A binder for this site on the DUF1871 family protein from Acidobacteriaceae faces a surface of mixed chemistry. A tryptophan, methionines and other nonpolar side chains lie among aspartates and glutamates, spread over loops and helices. Covering nonpolar surface is generally favorable, but taking water away from a charged group is costly unless a new partner replaces it. All structures and binding effects described here come from computation, so laboratory measurements could tell a different story.

The target sequence is: MDIRYPVMPKEESREVRRAIRKIFIEVWDPIGVMADPEWPRDEYDSYIGEVFELLVSNASTEELMDYLFEVVNERMGMSPPHGREDMKSTAEALKQLVVI

The starting design, a minibinder of 94 residues, is: SKEMEELFSKIEEALKSPEIRQKFLNAYEETKKENKGKGKTSYELALLFVKKVLNILIKEGKVKEEEAENMLNSPKRLGYLRRFFYLFKQAMKQ

Predicted structure:
């Protein structure tokens, strides 16, 4: 028996995802390319989904920092010079988002 | 991988040359200009840019063709493109 269960409405989910994108561009931007307004704004979009799920599951600031650092260190290969503490301002900004 | 760490070390060393930095900047601006208004994603533009600058490095004798091919064919390609871009951005601050 297939049980359907409710999911966050698409409109609310899209608003949260846009806010995550804005924070990635304005606060995070570990590559530094978002300073160029001619570059496409979707650079970090592939990480929005996982951050969204972390926020919905009420992940701590520390858990968000761990994820962001994993992305920079493992997926982008940019550690050093990026350390885990460099993710703190981004994680704090993300944690302020209202997820219903 | 150790092979990719060696490649990125070679790229960092090459970017100490102001002449090479200028060629990278020219390639960056060319990539944006050639693709303006075409709806390219950041990934698509990054791939085009990195292909141009890898070719520059091959022609300068700084990187082997097979090293460039290994990077571009890697399942970790997206991360390598972003790391390459980061090194480029850091070099332009000098």
């Amino acid at each position: 028996m297939d049980i359907r269960y409710p999911v966050m409405p698409k409109e609310e989910s899209r608003e949260v995802r846009r806010a995550i994108r804005k924070i990635f561009i304005e606060v995070w931007d570990p590559i530094g390319v978002m300073a160029d307004p001619e570059w496409p704004r979707d650079e970090y979009d592939s990480y929005i989904g996982e951050v969204f799920e972390l926020l919905v599951s009420n992940a701590s600031t520390e858990e968000l920092m761990d994820y962001l650092f994993e992305v920079v260190n493992e997926r982008m290969g940019m550690s050093p010079p990026h350390g885990r503490e460099d993710m703190k301002s981004t994680a704090e900004a993300l944690k302020q988002l209202v997820v219903i | 991988s150790k092979e990719m760490e060696e490649l990125f070390s070679k790229i960092e060393e090459a970017l100490k040359s102001p002449e090479i930095r200028q060629k990278f900047l020219n390639a960056y601006e060319e990539t944006k200009k050639e693709n303006k208004g075409k709806g390219k994603t950041s990934y698509e533009l990054a791939l085009l840019f990195v292909k141009k600058v890898l070719n520059i490095l091959i022609k300068e004798g700084k990187v082997k063709e097979e090293e460039a091919e290994n990077m571009l064919n890697s399942p970790k390609r997206l991360g390598y493109l972003r790391r390459f871009f980061y090194l480029f951005k850091q070099a332009m601050k000098q």

Three binder helices meet the target. From helix 2, Tyr28 and Lys32 reach the target loop that carries Asp36, Glu38 and Trp39. From helix 3, Ser42 and Leu45 approach the target's stretch from Trp39 to Glu43. From helix 5, Arg82, Arg83, Phe85 and Tyr86 cover a patch around target Ile31, Met76 and Met78. Each variant is made from, and compared with, the best design so far, called the template.

Changing binder serine 42 to arginine is predicted to be severely damaging. The serine sits close against the target, donating or accepting hydrogen bonds with its Trp39 and Glu43 and making a backbone hydrogen bond with its Asp42. With arginine, no reliable bound arrangement emerges. A positive charge might seem attractive beside two acids, but there is probably no room for such a long side chain.

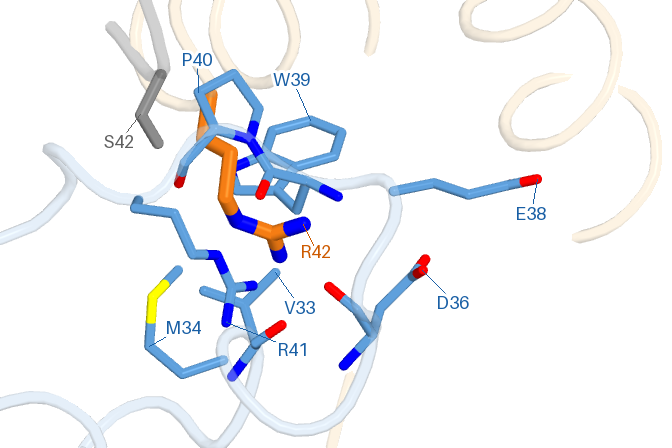
Serine 42 to arginine, overlaid on the template's pose near target Asp36, Glu38, Trp39 and Pro40, with the old side chain gray, the new one orange and target residues blue. In every panel, a dashed line is a polar contact in that particular model; only those that persist from model to model count as bonds in the text.

The variant with serine 42 to alanine is expected to be a stronger binder. Alanine gives up the hydrogen bonds to target Trp39 and Glu43, keeps the backbone bond to Asp42, and now nestles against Trp39 and Pro40 as well as both acids. A buried hydroxyl must repay the cost of leaving water, and this one may not. This variant becomes the template.

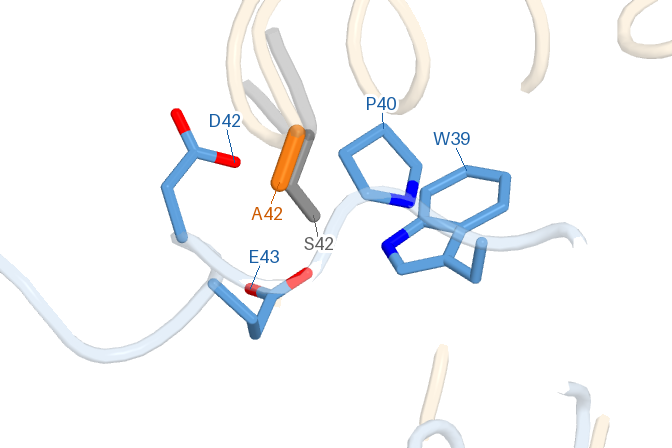
Serine 42 to alanine, beside target Trp39, Pro40, Asp42 and Glu43.

Combining leucine 45 to arginine with phenylalanine 85 to tyrosine is expected to give a much weaker binder. In the template, Leu45 rests on target Trp39 and Pro40, and Phe85 on target Ile31, Val33 and Trp39. The variant cannot be placed on the target with confidence. Both mutations bring polar groups into nonpolar contacts, so either or both could be responsible.

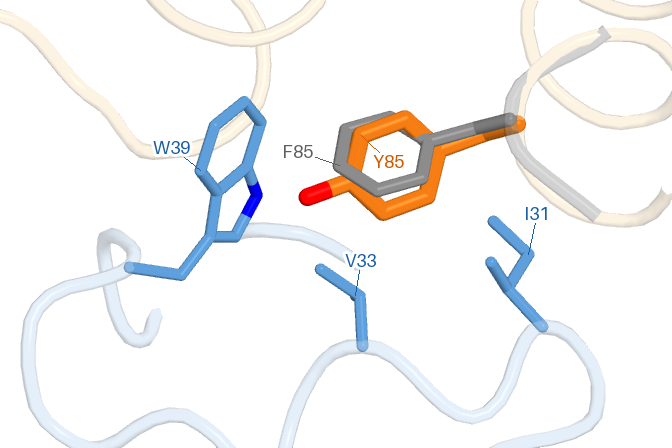
Phenylalanine 85 to tyrosine, overlaid on the template's pose with target Ile31, Val33 and Trp39.

Mutating phenylalanine 85 to methionine is predicted to be advantageous. Methionine lets go of target Ile31 but still touches Val33 and Trp39. Elsewhere, binder Lys89 gains contact with target Gly32 and Val33, while binder Lys32 no longer lies against the tryptophan. A flexible chain may let helix 5 settle more comfortably than a rigid ring does. Met85 joins Ala42 in the template.

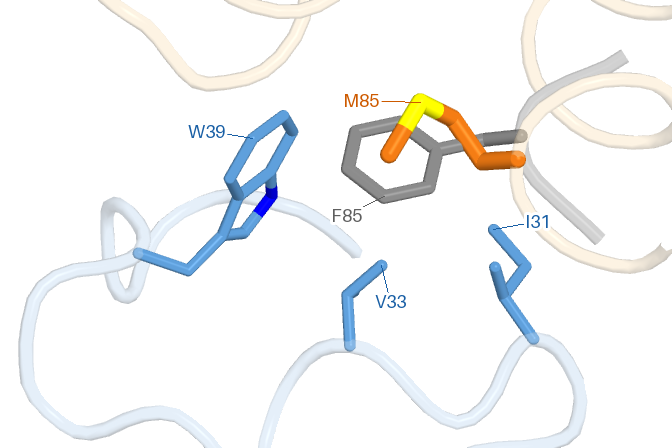
Phenylalanine 85 to methionine, next to target Ile31, Val33 and Trp39.

With tyrosine 28 to phenylalanine, the design is expected to be a weaker binder. The ring still lies against target Trp39, but the hydrogen bond to target Asp36 disappears. Because these side chains differ only by a hydroxyl, the comparison is unusually clean and suggests that this polar contact is worth having.

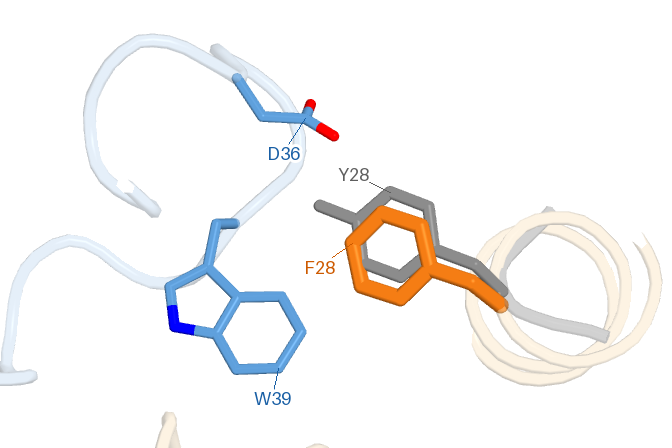
Tyrosine 28 to phenylalanine, with target Asp36 and Trp39.

On helix 5, tyrosine 86 to leucine is predicted to be very damaging. The tyrosine spans target Ile31, Met78, Pro81 and His82, whereas leucine meets a different set: Arg75, Met76 and Gly77. Binder Ala42 also loses target Trp39, and binder Lys89 loses target Gly32. The smaller side chain apparently cannot fill the ring's place, and the binder shifts.

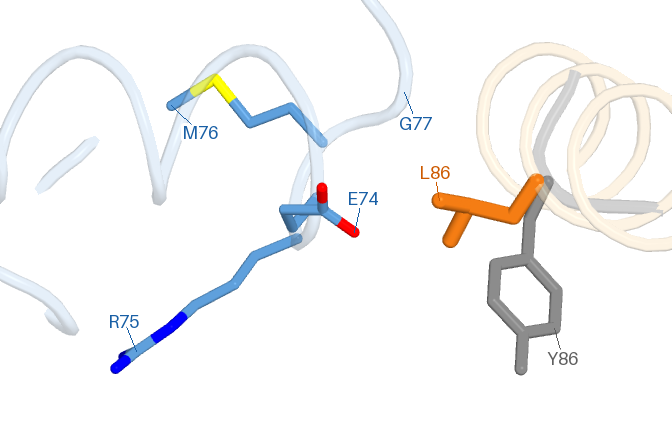
Tyrosine 86 to leucine, with the template overlaid on the variant's pose near target Glu74, Arg75, Met76 and Gly77.

A variant carrying leucine 45 to phenylalanine and arginine 82 to lysine is expected to be a far weaker binder. Position 45 leaves target Trp39 and Pro40 for Pro80. Lysine retains arginine's salt bridge to target Glu43 and its contact with Met76, but loses the packing against Ile31 and Tyr47 and the hydrogen bonds to Tyr47 and the Glu43 backbone. Binder Ala42 also comes away from target Trp39 and Pro40. The interface seems to have rearranged, and neither mutation can be blamed alone.

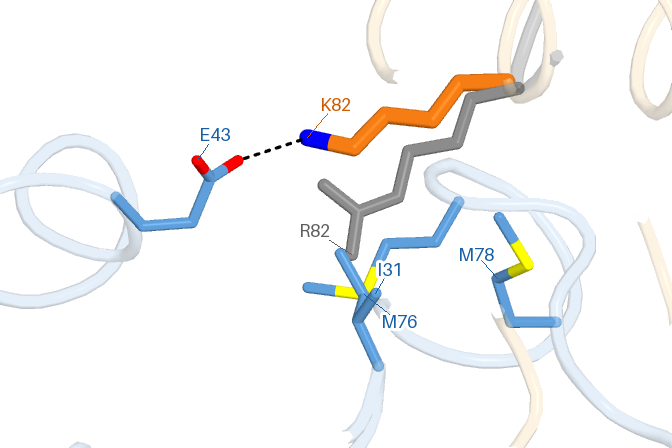
Arginine 82 to lysine, with the template overlaid on the variant's pose near target Ile31, Glu43, Met76 and Met78.

In the loop before helix 3, threonine 41 to serine is predicted to be tolerated, with essentially no change. Either residue only grazes target Pro40 and Asp42, so the missing methyl group probably has little work to do. The template keeps its threonine.

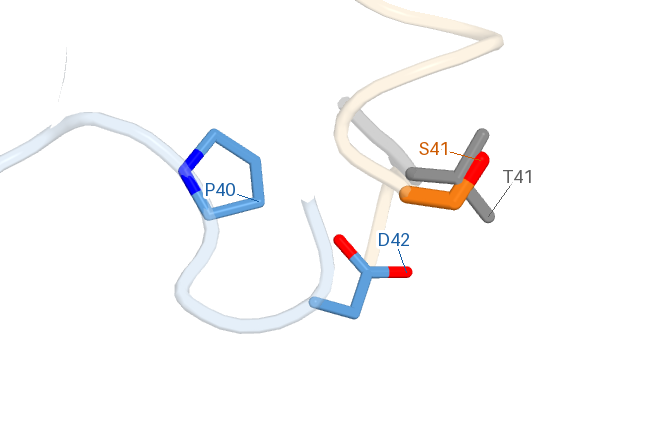
Threonine 41 to serine, near target Pro40 and Asp42.

A much weaker binder is expected from tyrosine 28 to histidine. Tyrosine bridges target Asp36 and Trp39, but the histidine variant yields no trustworthy complex. Although histidine is also aromatic and can form hydrogen bonds, it is shorter and more polar. It may neither reach the aspartate nor cover the tryptophan well, which would explain why it fares worse than phenylalanine.

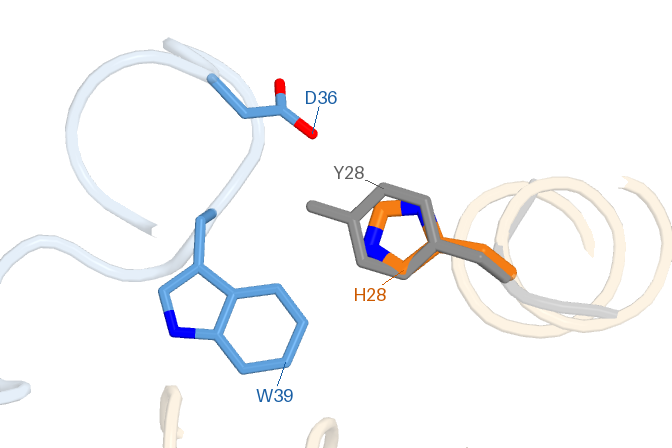
Tyrosine 28 to histidine, overlaid on the template's pose with target Asp36 and Trp39.

Shortening leucine 45 to valine is predicted to be highly damaging. Leucine's packing against target Trp39 and Pro40 gives way to an uncertain placement of the whole binder. Valine is still nonpolar, but it has less reach and branches next to the backbone, which suits helices poorly. Being hydrophobic does not appear to be enough here.

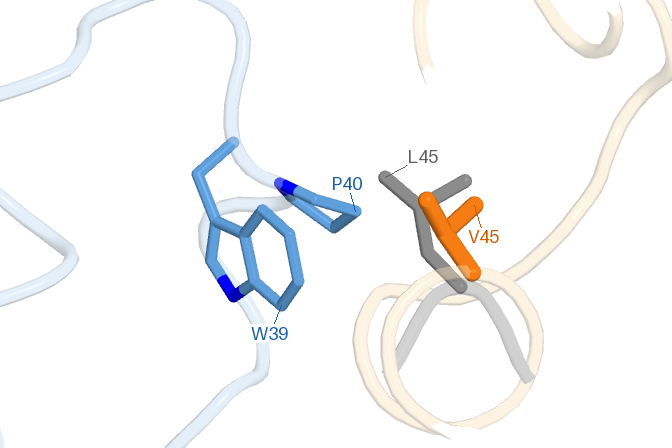
Leucine 45 to valine, overlaid on the template's pose beside target Trp39 and Pro40.

The arginine 82 to isoleucine variant is expected to be a much weaker binder. Arginine lies across target Ile31, Tyr47 and Met76 while bonding to Glu43 and Tyr47; with isoleucine, no convincing binding geometry is found. A short, branched hydrocarbon cannot supply any of those polar interactions, which is a plausible cause.

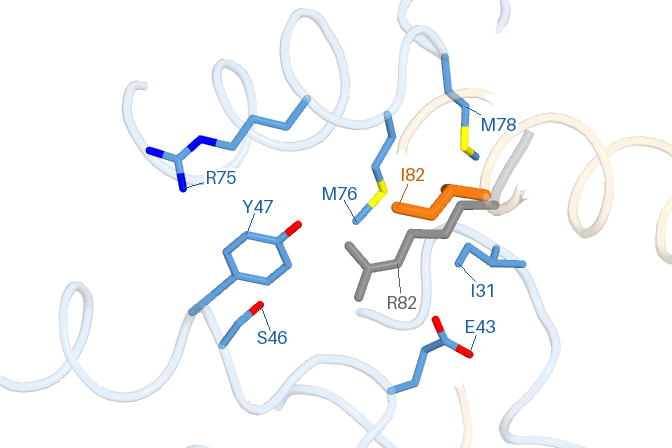
Arginine 82 to isoleucine, overlaid on the template's pose among target residues including Ile31, Glu43, Tyr47 and Met76.

Together, arginine 82 to glutamine and methionine 85 to leucine are predicted to be advantageous. Glutamine preserves the packing against target Ile31, Tyr47 and Met76 and the hydrogen bonds to Tyr47 and the Glu43 backbone, while a neutral hydrogen bond replaces the salt bridge to Glu43. Leucine keeps target Trp39 but drops Val33. In addition, binder Lys32 returns to the tryptophan and binder Arg83 gains target Met76. Position 82 evidently can do without a charge, though the gain cannot be assigned to either mutation. Both enter the template.

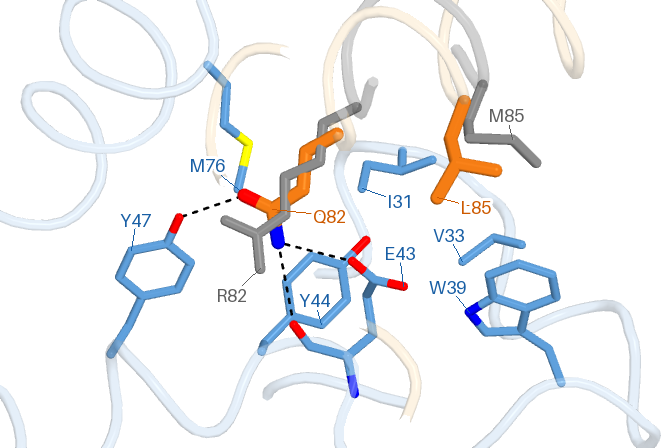
Arginine 82 to glutamine and methionine 85 to leucine, with target residues including Ile31, Trp39, Glu43, Tyr47 and Met76.

Changing glutamine 82 to histidine is expected to produce a weaker binder. Histidine touches the same target residues, Ile31, Tyr47 and Met76, and makes equivalent hydrogen bonds to Glu43 and Tyr47. The contacts do not explain the difference, and glutamine stays.

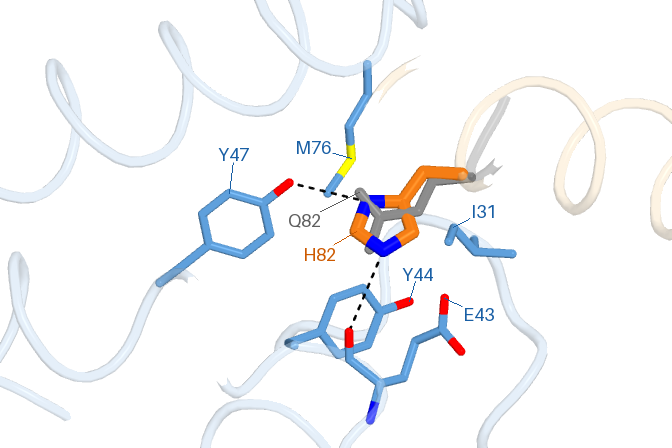
Glutamine 82 to histidine, among target Ile31, Glu43, Tyr44, Tyr47 and Met76.

Mutating leucine 85 to phenylalanine, the starting residue, is predicted to be damaging. The ring adds contacts with target Ile31 and Val33 to the one with Trp39, so touching more residues does not guarantee a better fit. Phenylalanine now trails both methionine and leucine in direct comparisons, suggesting that it is too bulky or rigid for this spot.

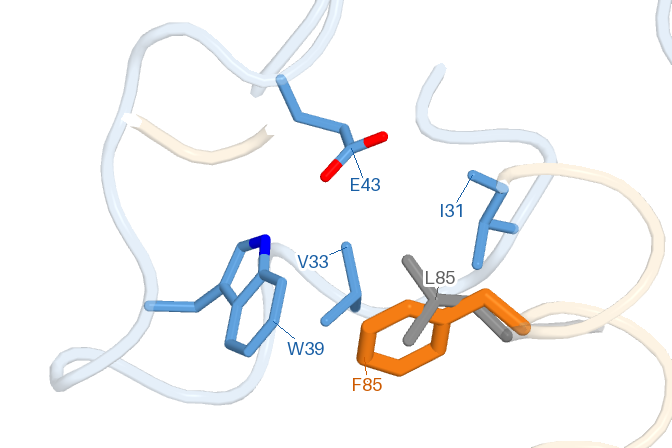
Leucine 85 to phenylalanine, near target Ile31, Val33, Trp39 and Glu43.

On helix 2, lysine 32 to threonine is expected to make a far weaker binder. Lysine does two jobs, forming salt bridges to target Asp36 and Glu38 with its amino group while laying its chain against Trp39. The threonine variant has no dependable modelled complex, presumably because a short, uncharged residue can do neither.

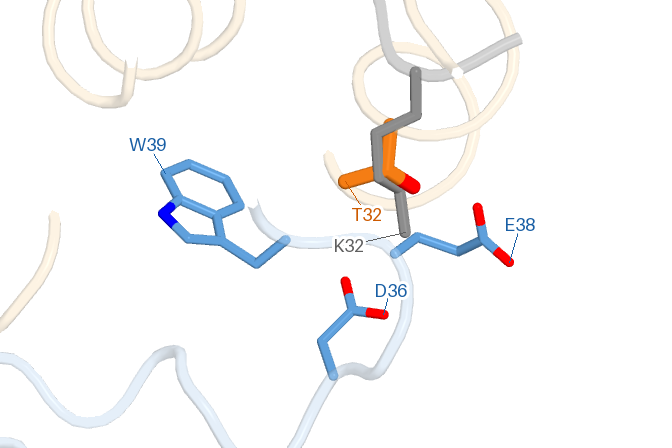
Lysine 32 to threonine, with target Asp36, Glu38 and Trp39.

Trimming leucine 48 to alanine is predicted to be neutral. Although this position shares helix 3 with Ala42 and Leu45, neither side chain makes a persistent contact with the target. The template is unchanged.

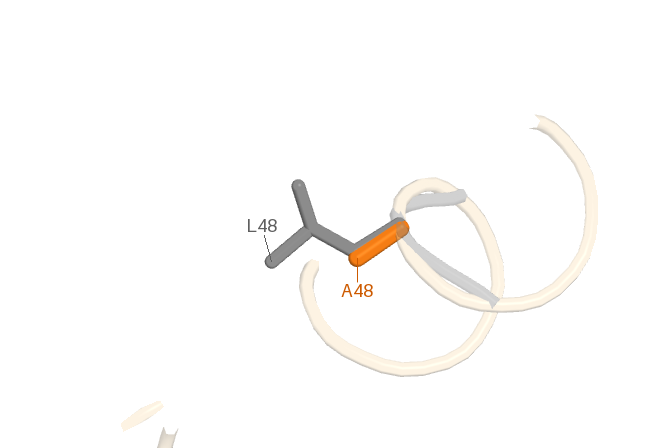
Leucine 48 to alanine, with no target residue close enough to draw.

Pairing tyrosine 28 to leucine with glycine 79 to tryptophan is predicted to be severely damaging. The binder's position on the target becomes unclear. Leucine cannot make tyrosine's hydrogen bond to target Asp36. On helix 5, Gly79 only brushes target Arg75 and Met76, but a large indole there could collide with them. The two effects cannot be separated.

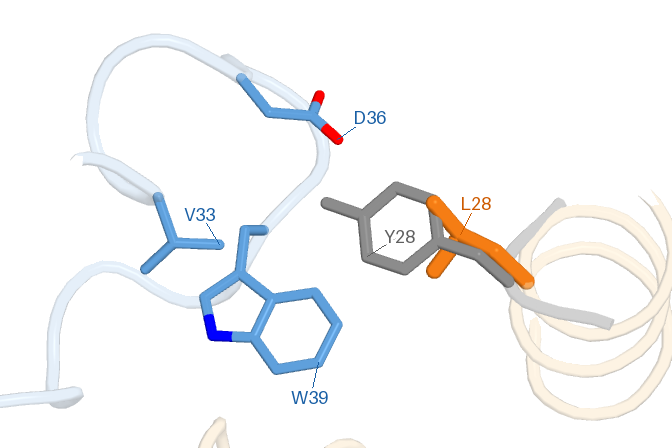
Tyrosine 28 to leucine, overlaid on the template's pose near target Val33, Asp36 and Trp39.

The best design in the series differs from the start by serine 42 to alanine, arginine 82 to glutamine and phenylalanine 85 to leucine. It is expected to be a much stronger binder than the starting design, and its interface is predicted with confidence.

Its sequence is: SKEMEELFSKIEEALKSPEIRQKFLNAYEETKKENKGKGKTAYELALLFVKKVLNILIKEGKVKEEEAENMLNSPKRLGYLQRFLYLFKQAMKQ

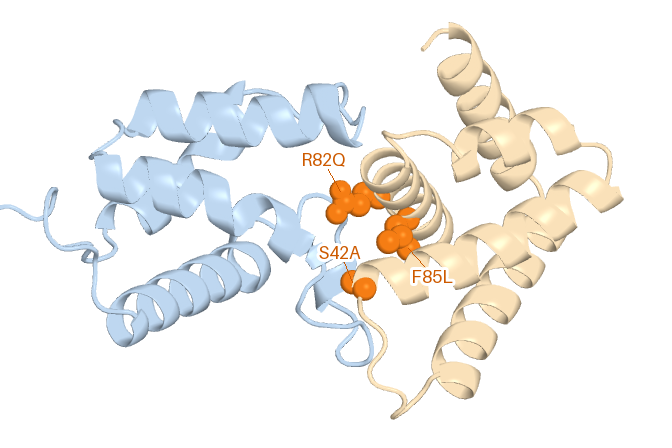
The whole final complex, with the target pale blue, the binder pale orange and the side chains that differ from the start as orange spheres.

The predictions favor a binder that surrounds target Trp39 with well-fitted side chains while giving the neighboring acids polar partners. On helix 2, that means tyrosine at position 28, with a ring for the tryptophan and a hydroxyl for target Asp36, and lysine at 32 to reach both Asp36 and Glu38. On helix 3, it means a small alanine at 42 and leucine at 45. Position 85 on helix 5 completes the enclosure, with leucine or methionine preferred over phenylalanine.

Across the rest of the site, the favored residue at binder position 82 can both pack and hydrogen-bond to target Glu43 and Tyr47, as glutamine does in the best design. Binder Tyr86 provides a broad ring against target Ile31, Met78 and Pro81. Binder Arg83 bonds to the backbone of target Gly77, though no variant tests its importance, while binder positions 41 and 48 tolerate the smaller residues tried.

The predictions argue against a long, charged residue at binder position 42, shorter side chains at 32, 45 or 86, loss of the hydroxyl at 28, and isoleucine or histidine at 82. Despite the target's many acids, positive charge appears useful only where the side chain carrying it also fits.